# A helical minibinder against soapwort glutathione transferase

The surface that this binder covered on glutathione transferase from *Saponaria officinalis* ran from a group of strands across several helices, mixing aromatic and aliphatic patches with charged side chains.

Target sequence: MTKWRCANCGDCLYQPFGQVPAFEDDDISLFESRAICRYISEKHANQGNIKLYGTNPLEKASIDQWLEAESQSFNPPTSALVFQLAFAPRMKIKQDEALIKQSKAKLAKVLDVYENRLGDSRYLAGDDFSLADLSHLPNSQYLMDDSEIEELFMSRGNVGRWWGEISSRESWKTVVEMQRTP

Starting binder, 63 residues: METVEDLYREMIEEIEEEKREIRERLGGEEAEVEEEMVRHRYMTPGVIMLLDNLPEDPDFLKR

Predicted structure:
Amino acid sequence: MTKWRCANCGDCLYQPFGQVPAFEDDDISLFESRAICRYISEKHANQGNIKLYGTNPLEKASIDQWLEAESQSFNPPTSALVFQLAFAPRMKIKQDEALIKQSKAKLAKVLDVYENRLGDSRYLAGDDFSLADLSHLPNSQYLMDDSEIEELFMSRGNVGRWWGEISSRESWKTVVEMQRTP
Amino acid sequence: METVEDLYREMIEEIEEEKREIRERLGGEEAEVEEEMVRHRYMTPGVIMLLDNLPEDPDFLKR
Repeated sequence: MTKWRCANCGDCLYQPFGQVPAFEDDDISLFESRAICRYISEKHANQGNIKLYGTNPLEKASIDQWLEAESQSFNPPTSALVFQLAFAPRMKIKQDEALIKQSKAKLAKVLDVYENRLGDSRYLAGDDFSLADLSHLPNSQYLMDDSEIEELFMSRGNVGRWWGEISSRESWKTVVEMQRTP
Repeated sequence: METVEDLYREMIEEIEEEKREIRERLGGEEAEVEEEMVRHRYMTPGVIMLLDNLPEDPDFLKR
């Protein structure tokens, strides 16, 4: 049995909503990428970056807070923008211009909150790179091809600095390279 | 003992299987877009596994 499960299978026993990724090991079956990432970070901490999910309850609470902010506030507008700007035209689906405009406005408000926070903190959840920062990478990378969205990030001094730091990590560059390799 | 590297290889195998299933249904640009969407969903777990599997160079973790 593989540890990762297909989303396109209507009979997938480990993903009740039919979405990827789903994960299973000998002890657990999980869905939702953020939950899977927490589990892997804890279980395999001794094989990599031990600070991804923090080292004490206060750090974990901060990371969880910003992961929820990403999931509830950042992800919805950026997911809509990724689909509308990167995928819909190539699928010959008509772009929803009202949704694009609304989603850019929502993203701008989220980035205003981040700008204030990142004035007091090197990363969203504290002094160290964590899952809270990491969760922003996939959608943001896609959106940097749009000049207006790039300007939303880069016109904000603290957000721009933060993006430069997290997107330049070697691990992320490797993942981006693999995304581009057939 | 299962390693993060093993988990990463298994993830790549699953992605390749999903791509094969897409190619059985679709062709051309439509298949390429759907394959890209599949890869996009795995990017976050991919980063974690590569970070956990990086060399012991202490400066690497600062990037």

All structures and changes in binding described here were predicted, not measured. Each variant was made from the best design so far, called the template, and every mutation was in the binder.

Initially, the binder's first helix lay against target Trp4 and Phe23. Its second ran from target Phe87 and Arg90, past Leu134, to the loop around Gly48.

## The two helices

The first variant combined Glu36→Arg, Tyr42→Lys and Phe60→Gly. Predicted binding was greatly diminished, and no reliable complex emerged. Glu36 had formed a salt bridge with target Arg90, while Tyr42 had rested on target Trp4, Val20 and Pro21. Charge repulsion and lost aromatic packing were both plausible causes. Phe60, in a loop, had made no lasting contact.

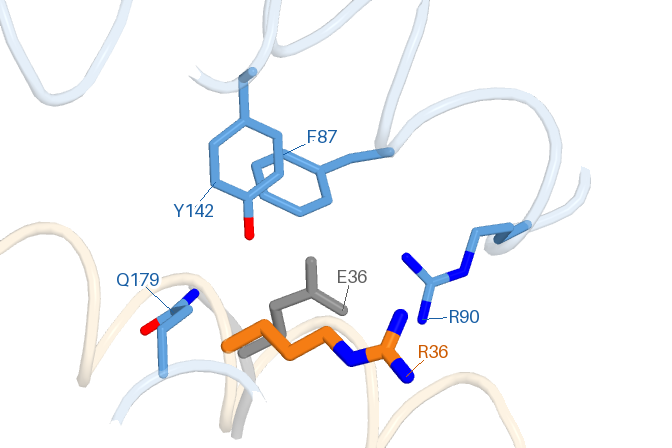
Glu36→Arg overlaid on the template's pose near target Phe87 and Arg90, with the old side chain gray, the new orange and target residues blue. In every panel, a dashed line is a polar contact in that particular model; the text counts only contacts that most of the models share.

Under Met11→Ala, Leu51→Pro and Asp52→Ala, the modelled interaction was disfavoured. The binder could not be placed with confidence. The original residues had touched target Trp4, Ser171 and Gly48, respectively. Alanine offers less surface, and proline may have distorted the second helix.

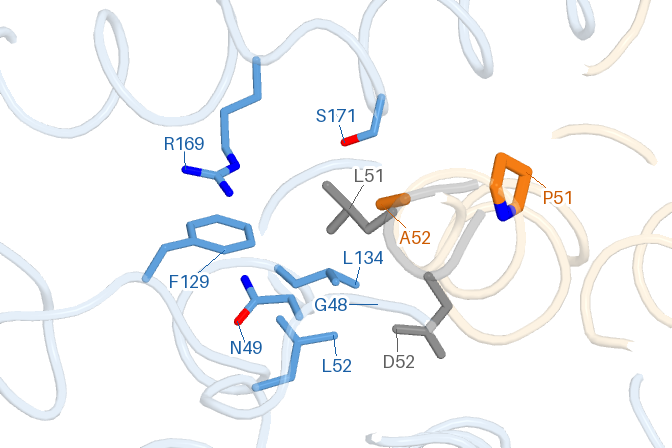
Leu51→Pro and Asp52→Ala overlaid on the template's pose, beside target Gly48, Asn49 and Ser171.

With Glu10→Ser, the binder was predicted to grip about the same. Either side chain only grazed target Lys3 and Trp4 from the first helix, and the starting design remained the template.

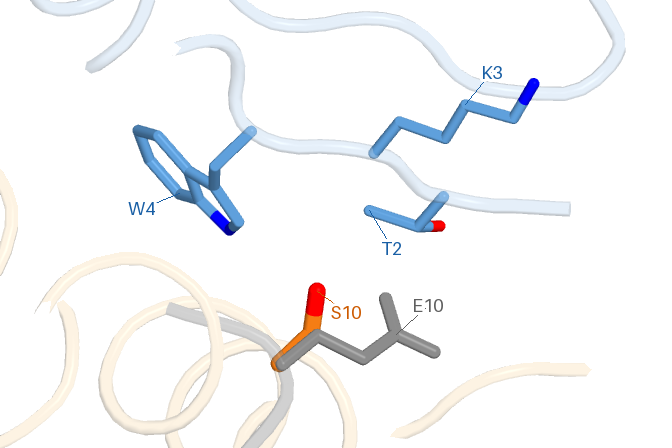
Glu10→Ser near target Thr2, Lys3 and Trp4.

## The target's last helix and Arg90

The outcome of Arg39→Phe was a predicted gain in binding. On the second helix, arginine had leaned on target Gln179 and hydrogen-bonded to its backbone. Phenylalanine gave up that bond but also covered target Val175 and Met178, suggesting that this patch rewarded nonpolar contact. This variant became the template.

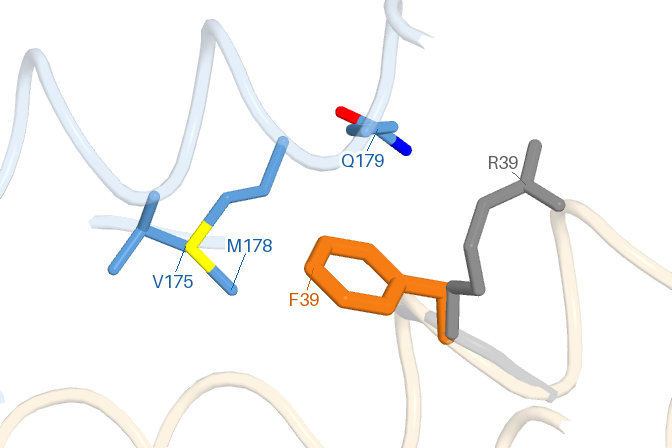
Arg39→Phe beside target Val175, Met178 and Gln179.

Glu36→Leu against the template gave a large computed advantage to the template. The variant had no dependable placement. Leucine can neither pair with target Arg90 nor accept the hydrogen bond from target Tyr142, so the carboxylate had probably served as an anchor.

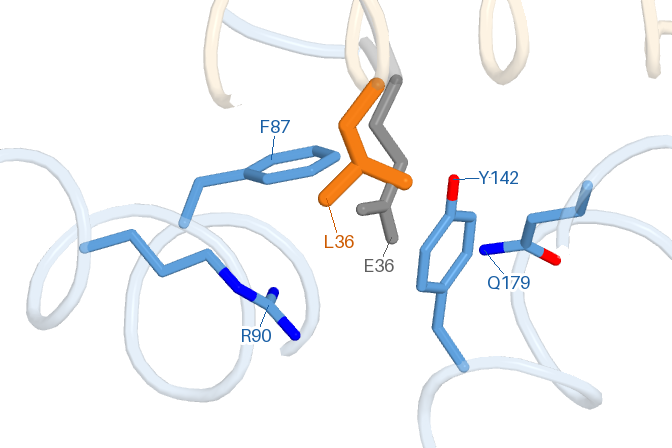
Glu36→Leu near target Phe87, Arg90 and Tyr142.

## Around target Leu134 and the Gly48 loop

Next came Phe39→Arg, Ile48→Phe and Asn53→Glu, which diminished predicted binding. Arg39 surrendered the packing on target Val175 and Met178. Ile48 had fitted against target Cys37, Leu131 and Leu134, whereas phenylalanine, perhaps too bulky, found no stable partner. Glu53 reached target Gly48 and Asn49, evidently without compensating.

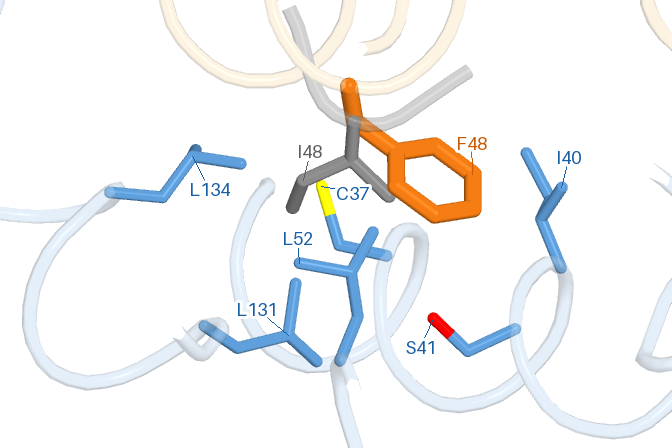
Ile48→Phe near target Cys37, Leu131 and Leu134.

Under Glu18→Thr, Thr44→Arg, Ile48→Leu and Leu51→Glu, the modelled interaction was favoured. Thr44 had touched only target Leu134. Arginine extended to a salt bridge with target Glu70 and hydrogen bonds with Ser33 and the Ser135 backbone, despite the like charge of target Arg34 nearby.

Where Leu51 had simply rested on target Ser171, glutamate hydrogen-bonded to target Ser171 and Asn49 and paired with Arg169. Leu48 lay against target Cys37, Ile40 and Leu52, and Thr18 kept the contact with target Cys6. The new polar networks offered a likely explanation, although no mutation was isolated. All four were carried forward.

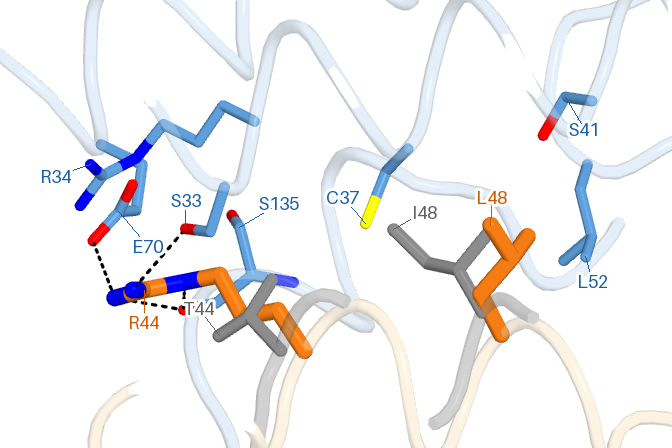
Thr44→Arg and Ile48→Leu among target Ser33, Cys37, Glu70 and Ser135.

With Glu14→Phe, Glu34→Phe and Asp52→Ile, the binder was predicted to grip better. Phe14 retained contact with target Trp4 and Arg5. Position 34, previously unengaged, now met target Pro16 and Met91, and position 52 moved from target Asn49 to Gln47. Binder Leu54 and Pro55 also joined the interface. Together, these exchanges of acids for hydrophobic groups may have buried more nonpolar surface. All three entered the template.

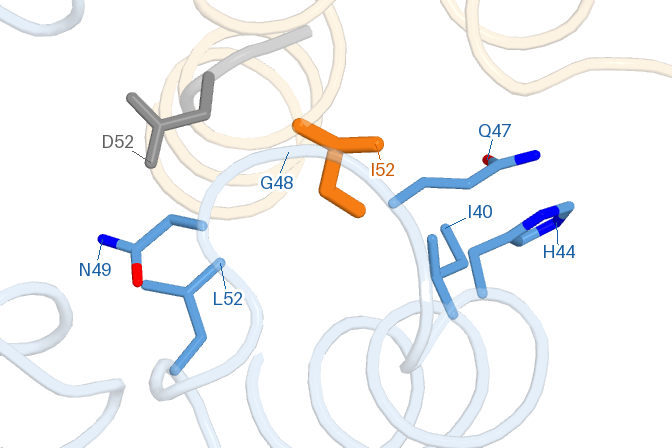
Asp52→Ile near target Gln47 and Asn49, with the earlier binder overlaid on the new pose.

The outcome of Glu2→Leu, Gly46→Trp and Val47→Leu was a large predicted loss of binding. Leu2 lost a hydrogen bond to target Thr2, but Trp46 gained packing on target Val175 and Met178, and Leu47 added Val175 to valine's partners. The contacts did not explain so large a loss, though crowding was possible.

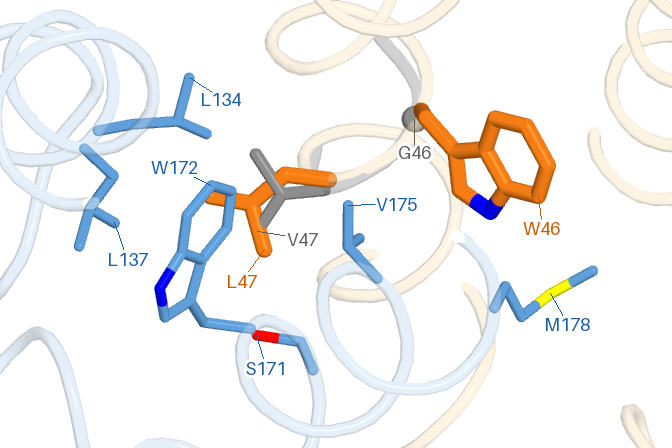
Val47→Leu and Gly46→Trp beside target Leu134, Trp172, Val175 and Met178.

## The flanks of the interface

Glu36→Tyr against the template left the computed advantage with the template. The ring lay against target Phe87, Arg90, Tyr142 and Gln179, but the salt bridge was gone. As with leucine, an uncharged side chain seemed a poor substitute for the acid.

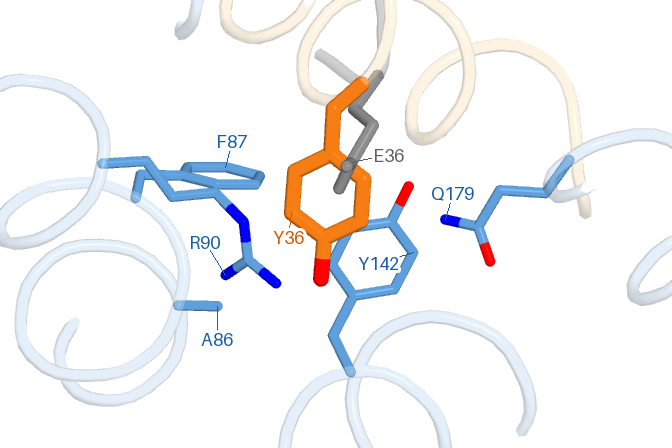
Glu36→Tyr among target Phe87, Arg90, Tyr142 and Gln179.

Another variant carried Met11→Phe, Arg25→Glu, Leu54→Tyr and Glu56→Asp. Predicted binding was diminished. Phe11 stayed on target Trp4, and position 25 switched from target Leu13 to Phe17. Tyr54 lost leucine's contacts with target Glu170 and Ser171, while the shorter Asp56 let go of target Gln47 and Gly48. Loosening this end of the second helix may have contributed.

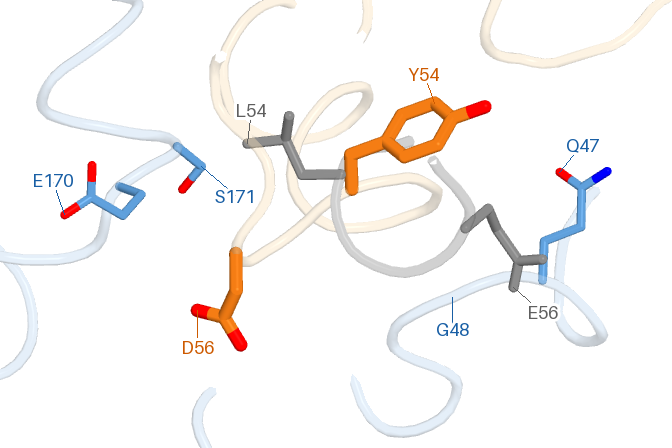
Leu54→Tyr and Glu56→Asp near target Gln47, Gly48, Glu170 and Ser171.

## The site between target Ser33 and Ser135

Under Leu7→Ile, Phe14→Leu, Ile22→Ala and Arg44→Trp, the modelled interaction was strongly disfavoured. Ile7 and Leu14 kept the earlier partners, while Ala22 no longer reached target Leu13. Trp44 occupied arginine's site and still hydrogen-bonded to target Ser33, but lacked the bonds to target Glu70 and the Ser135 backbone. Filling that space was perhaps insufficient without the charge.

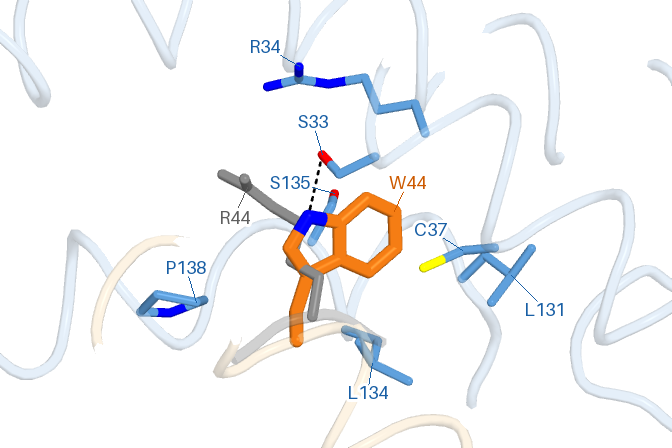
Arg44→Trp among target Ser33, Arg34, Leu134 and Ser135.

With Leu7→Arg, Val33→Leu, Arg44→Tyr and Pro55→Glu, the binder was predicted to grip far worse. Its position was too uncertain to assign contacts. Tyrosine could not replace the salt bridge to target Glu70, and Arg7 put a charge where leucine had met target Phe23. Val33 had lain on target Phe87 and Pro55 on target Gly48, so several sites could have suffered.

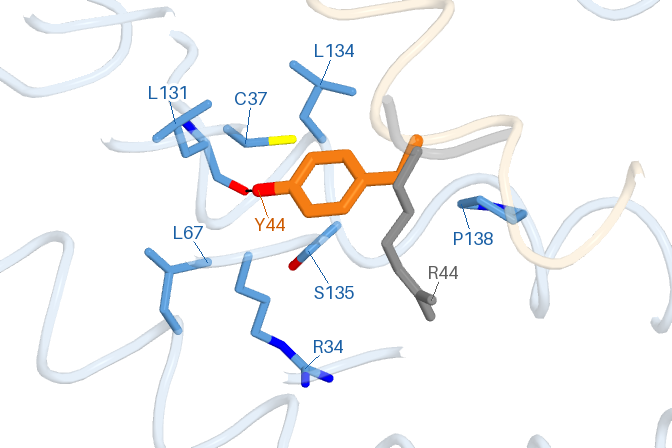
Arg44→Tyr near target Arg34, Leu134 and Ser135.

The outcome of Phe14→Glu, Arg44→Ser, Pro45→Asp and Glu51→Leu was a large predicted loss of binding. The binder shifted on the target. Ser44 only brushed target Pro138 and Asn139, and Leu51 moved to target Trp4 and Ile40, leaving both polar networks dismantled, a likely cost. Asp45 exchanged proline's packing on target Trp4 and Cys37 for Pro21, while Glu14 slid to target Cys6.

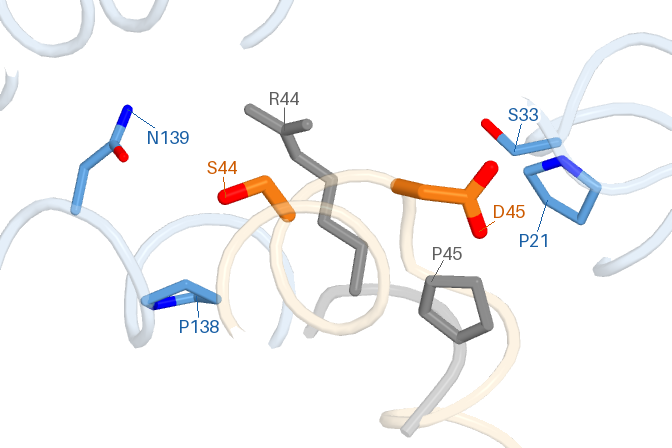
Arg44→Ser and Pro45→Asp near target Pro21, Ser33 and Pro138, with the template overlaid on the new pose.

## The surrounding packing surfaces

Lys19→Trp, Arg25→Ala and Phe34→Tyr against the template produced a tie in computed binding. Trp19 found target Pro182, while Ala25 lost target Leu13, and Tyr34 kept target Met91 but not Pro16. Gains and losses may have cancelled, and the template was retained.

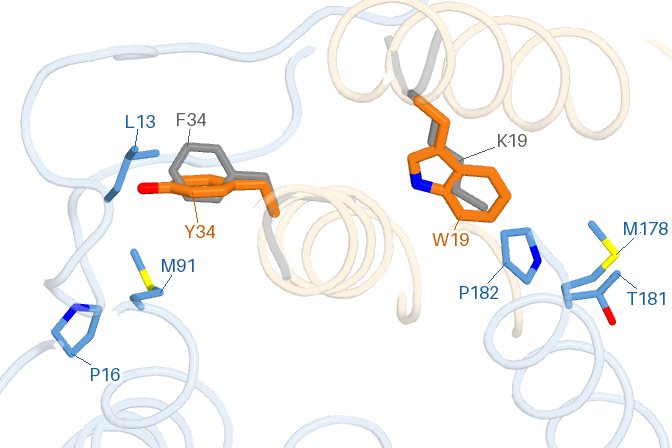
Phe34→Tyr and Lys19→Trp near target Pro16, Met91 and Pro182.

Val4→Phe was examined alone, and it diminished predicted binding. Near the start of the first helix, the ring kept valine's contact with target His44 and added target Ile40. These contacts left the decline unexplained.

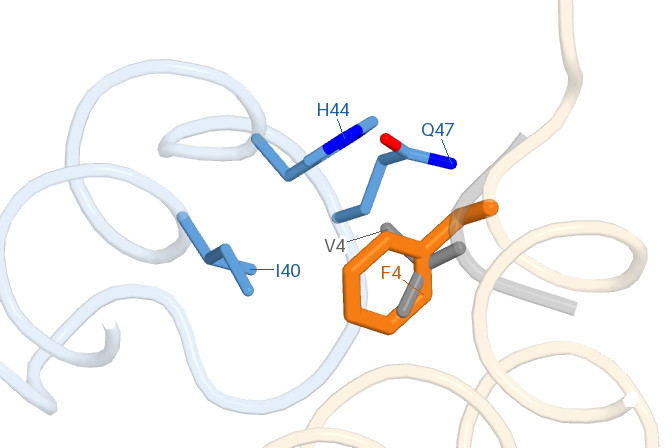
Val4→Phe beside target Ile40, His44 and Gln47.

Under Met37→Trp, Met43→Gln and Glu56→His, the modelled interaction was strongly disfavoured. Trp37 gained a hydrogen bond to the backbone of target Pro16 but lost target Met91, and His56 released target Gln47 and Gly48. Gln43 bonded to target Gln179, yet placed an amide in methionine's nonpolar setting of target Pro138, Trp172 and Val175. The cost of stripping water from that amide may have contributed.

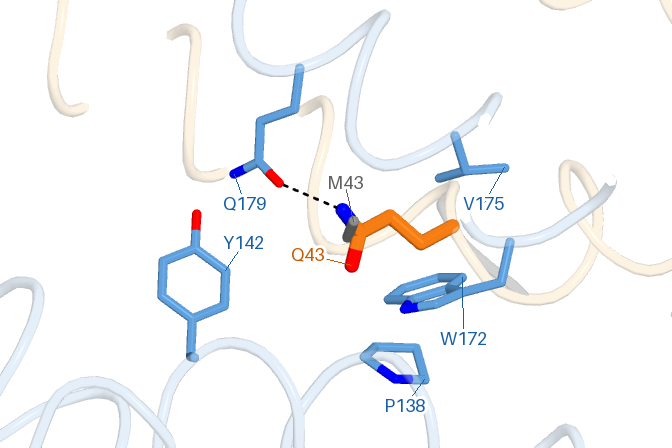
Met43→Gln among target Pro138, Trp172, Val175 and Gln179.

## The interface as a whole

The best design carried Glu14→Phe, Glu18→Thr, Glu34→Phe, Arg39→Phe, Thr44→Arg, Ile48→Leu, Leu51→Glu and Asp52→Ile. It was predicted to bind far better than the starting design, with a confidently modelled interface.

Final sequence: METVEDLYREMIEFIEETKREIRERLGGEEAEVFEEMVFHRYMRPGVLMLEINLPEDPDFLKR

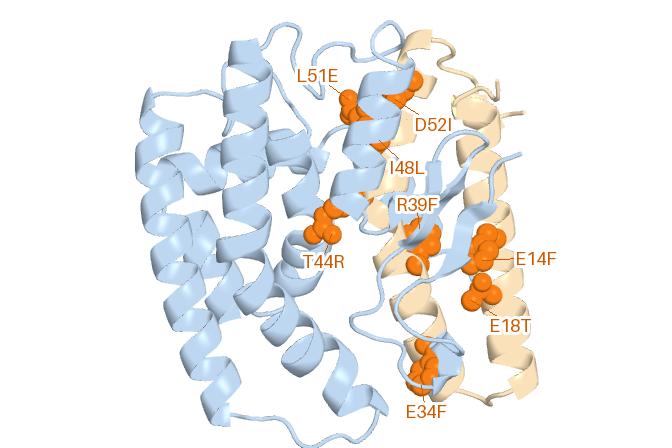
The final complex, with the target pale blue, the binder pale orange and side chains that differ from the start as orange spheres.

The predictions favoured a second helix presenting complementary charges: binder Glu36 to target Arg90, binder Arg44 to target Glu70, and binder Glu51 to target Arg169. Only Glu36 was tested by single mutations, so the other two rested on combined changes.

Around these charges, the predictions favoured hydrophobic packing, most clearly binder Phe39 on target Val175 and Met178. Less direct evidence supported binder Phe34 and Met37 near target Pro16 and Met91, and moderately sized nonpolar side chains at binder positions 43, 47 and 48. Binder Met11, Phe14 and Tyr42 covered target Trp4, while binder Leu54 and Glu56 held the far end of the second helix.

The predictions argued against removing the paired charges, placing proline at binder position 51, or adding large rings at binder positions 4, 46 and 48, although of these rings only the first was tested alone. Additional contact did not reliably improve predicted binding.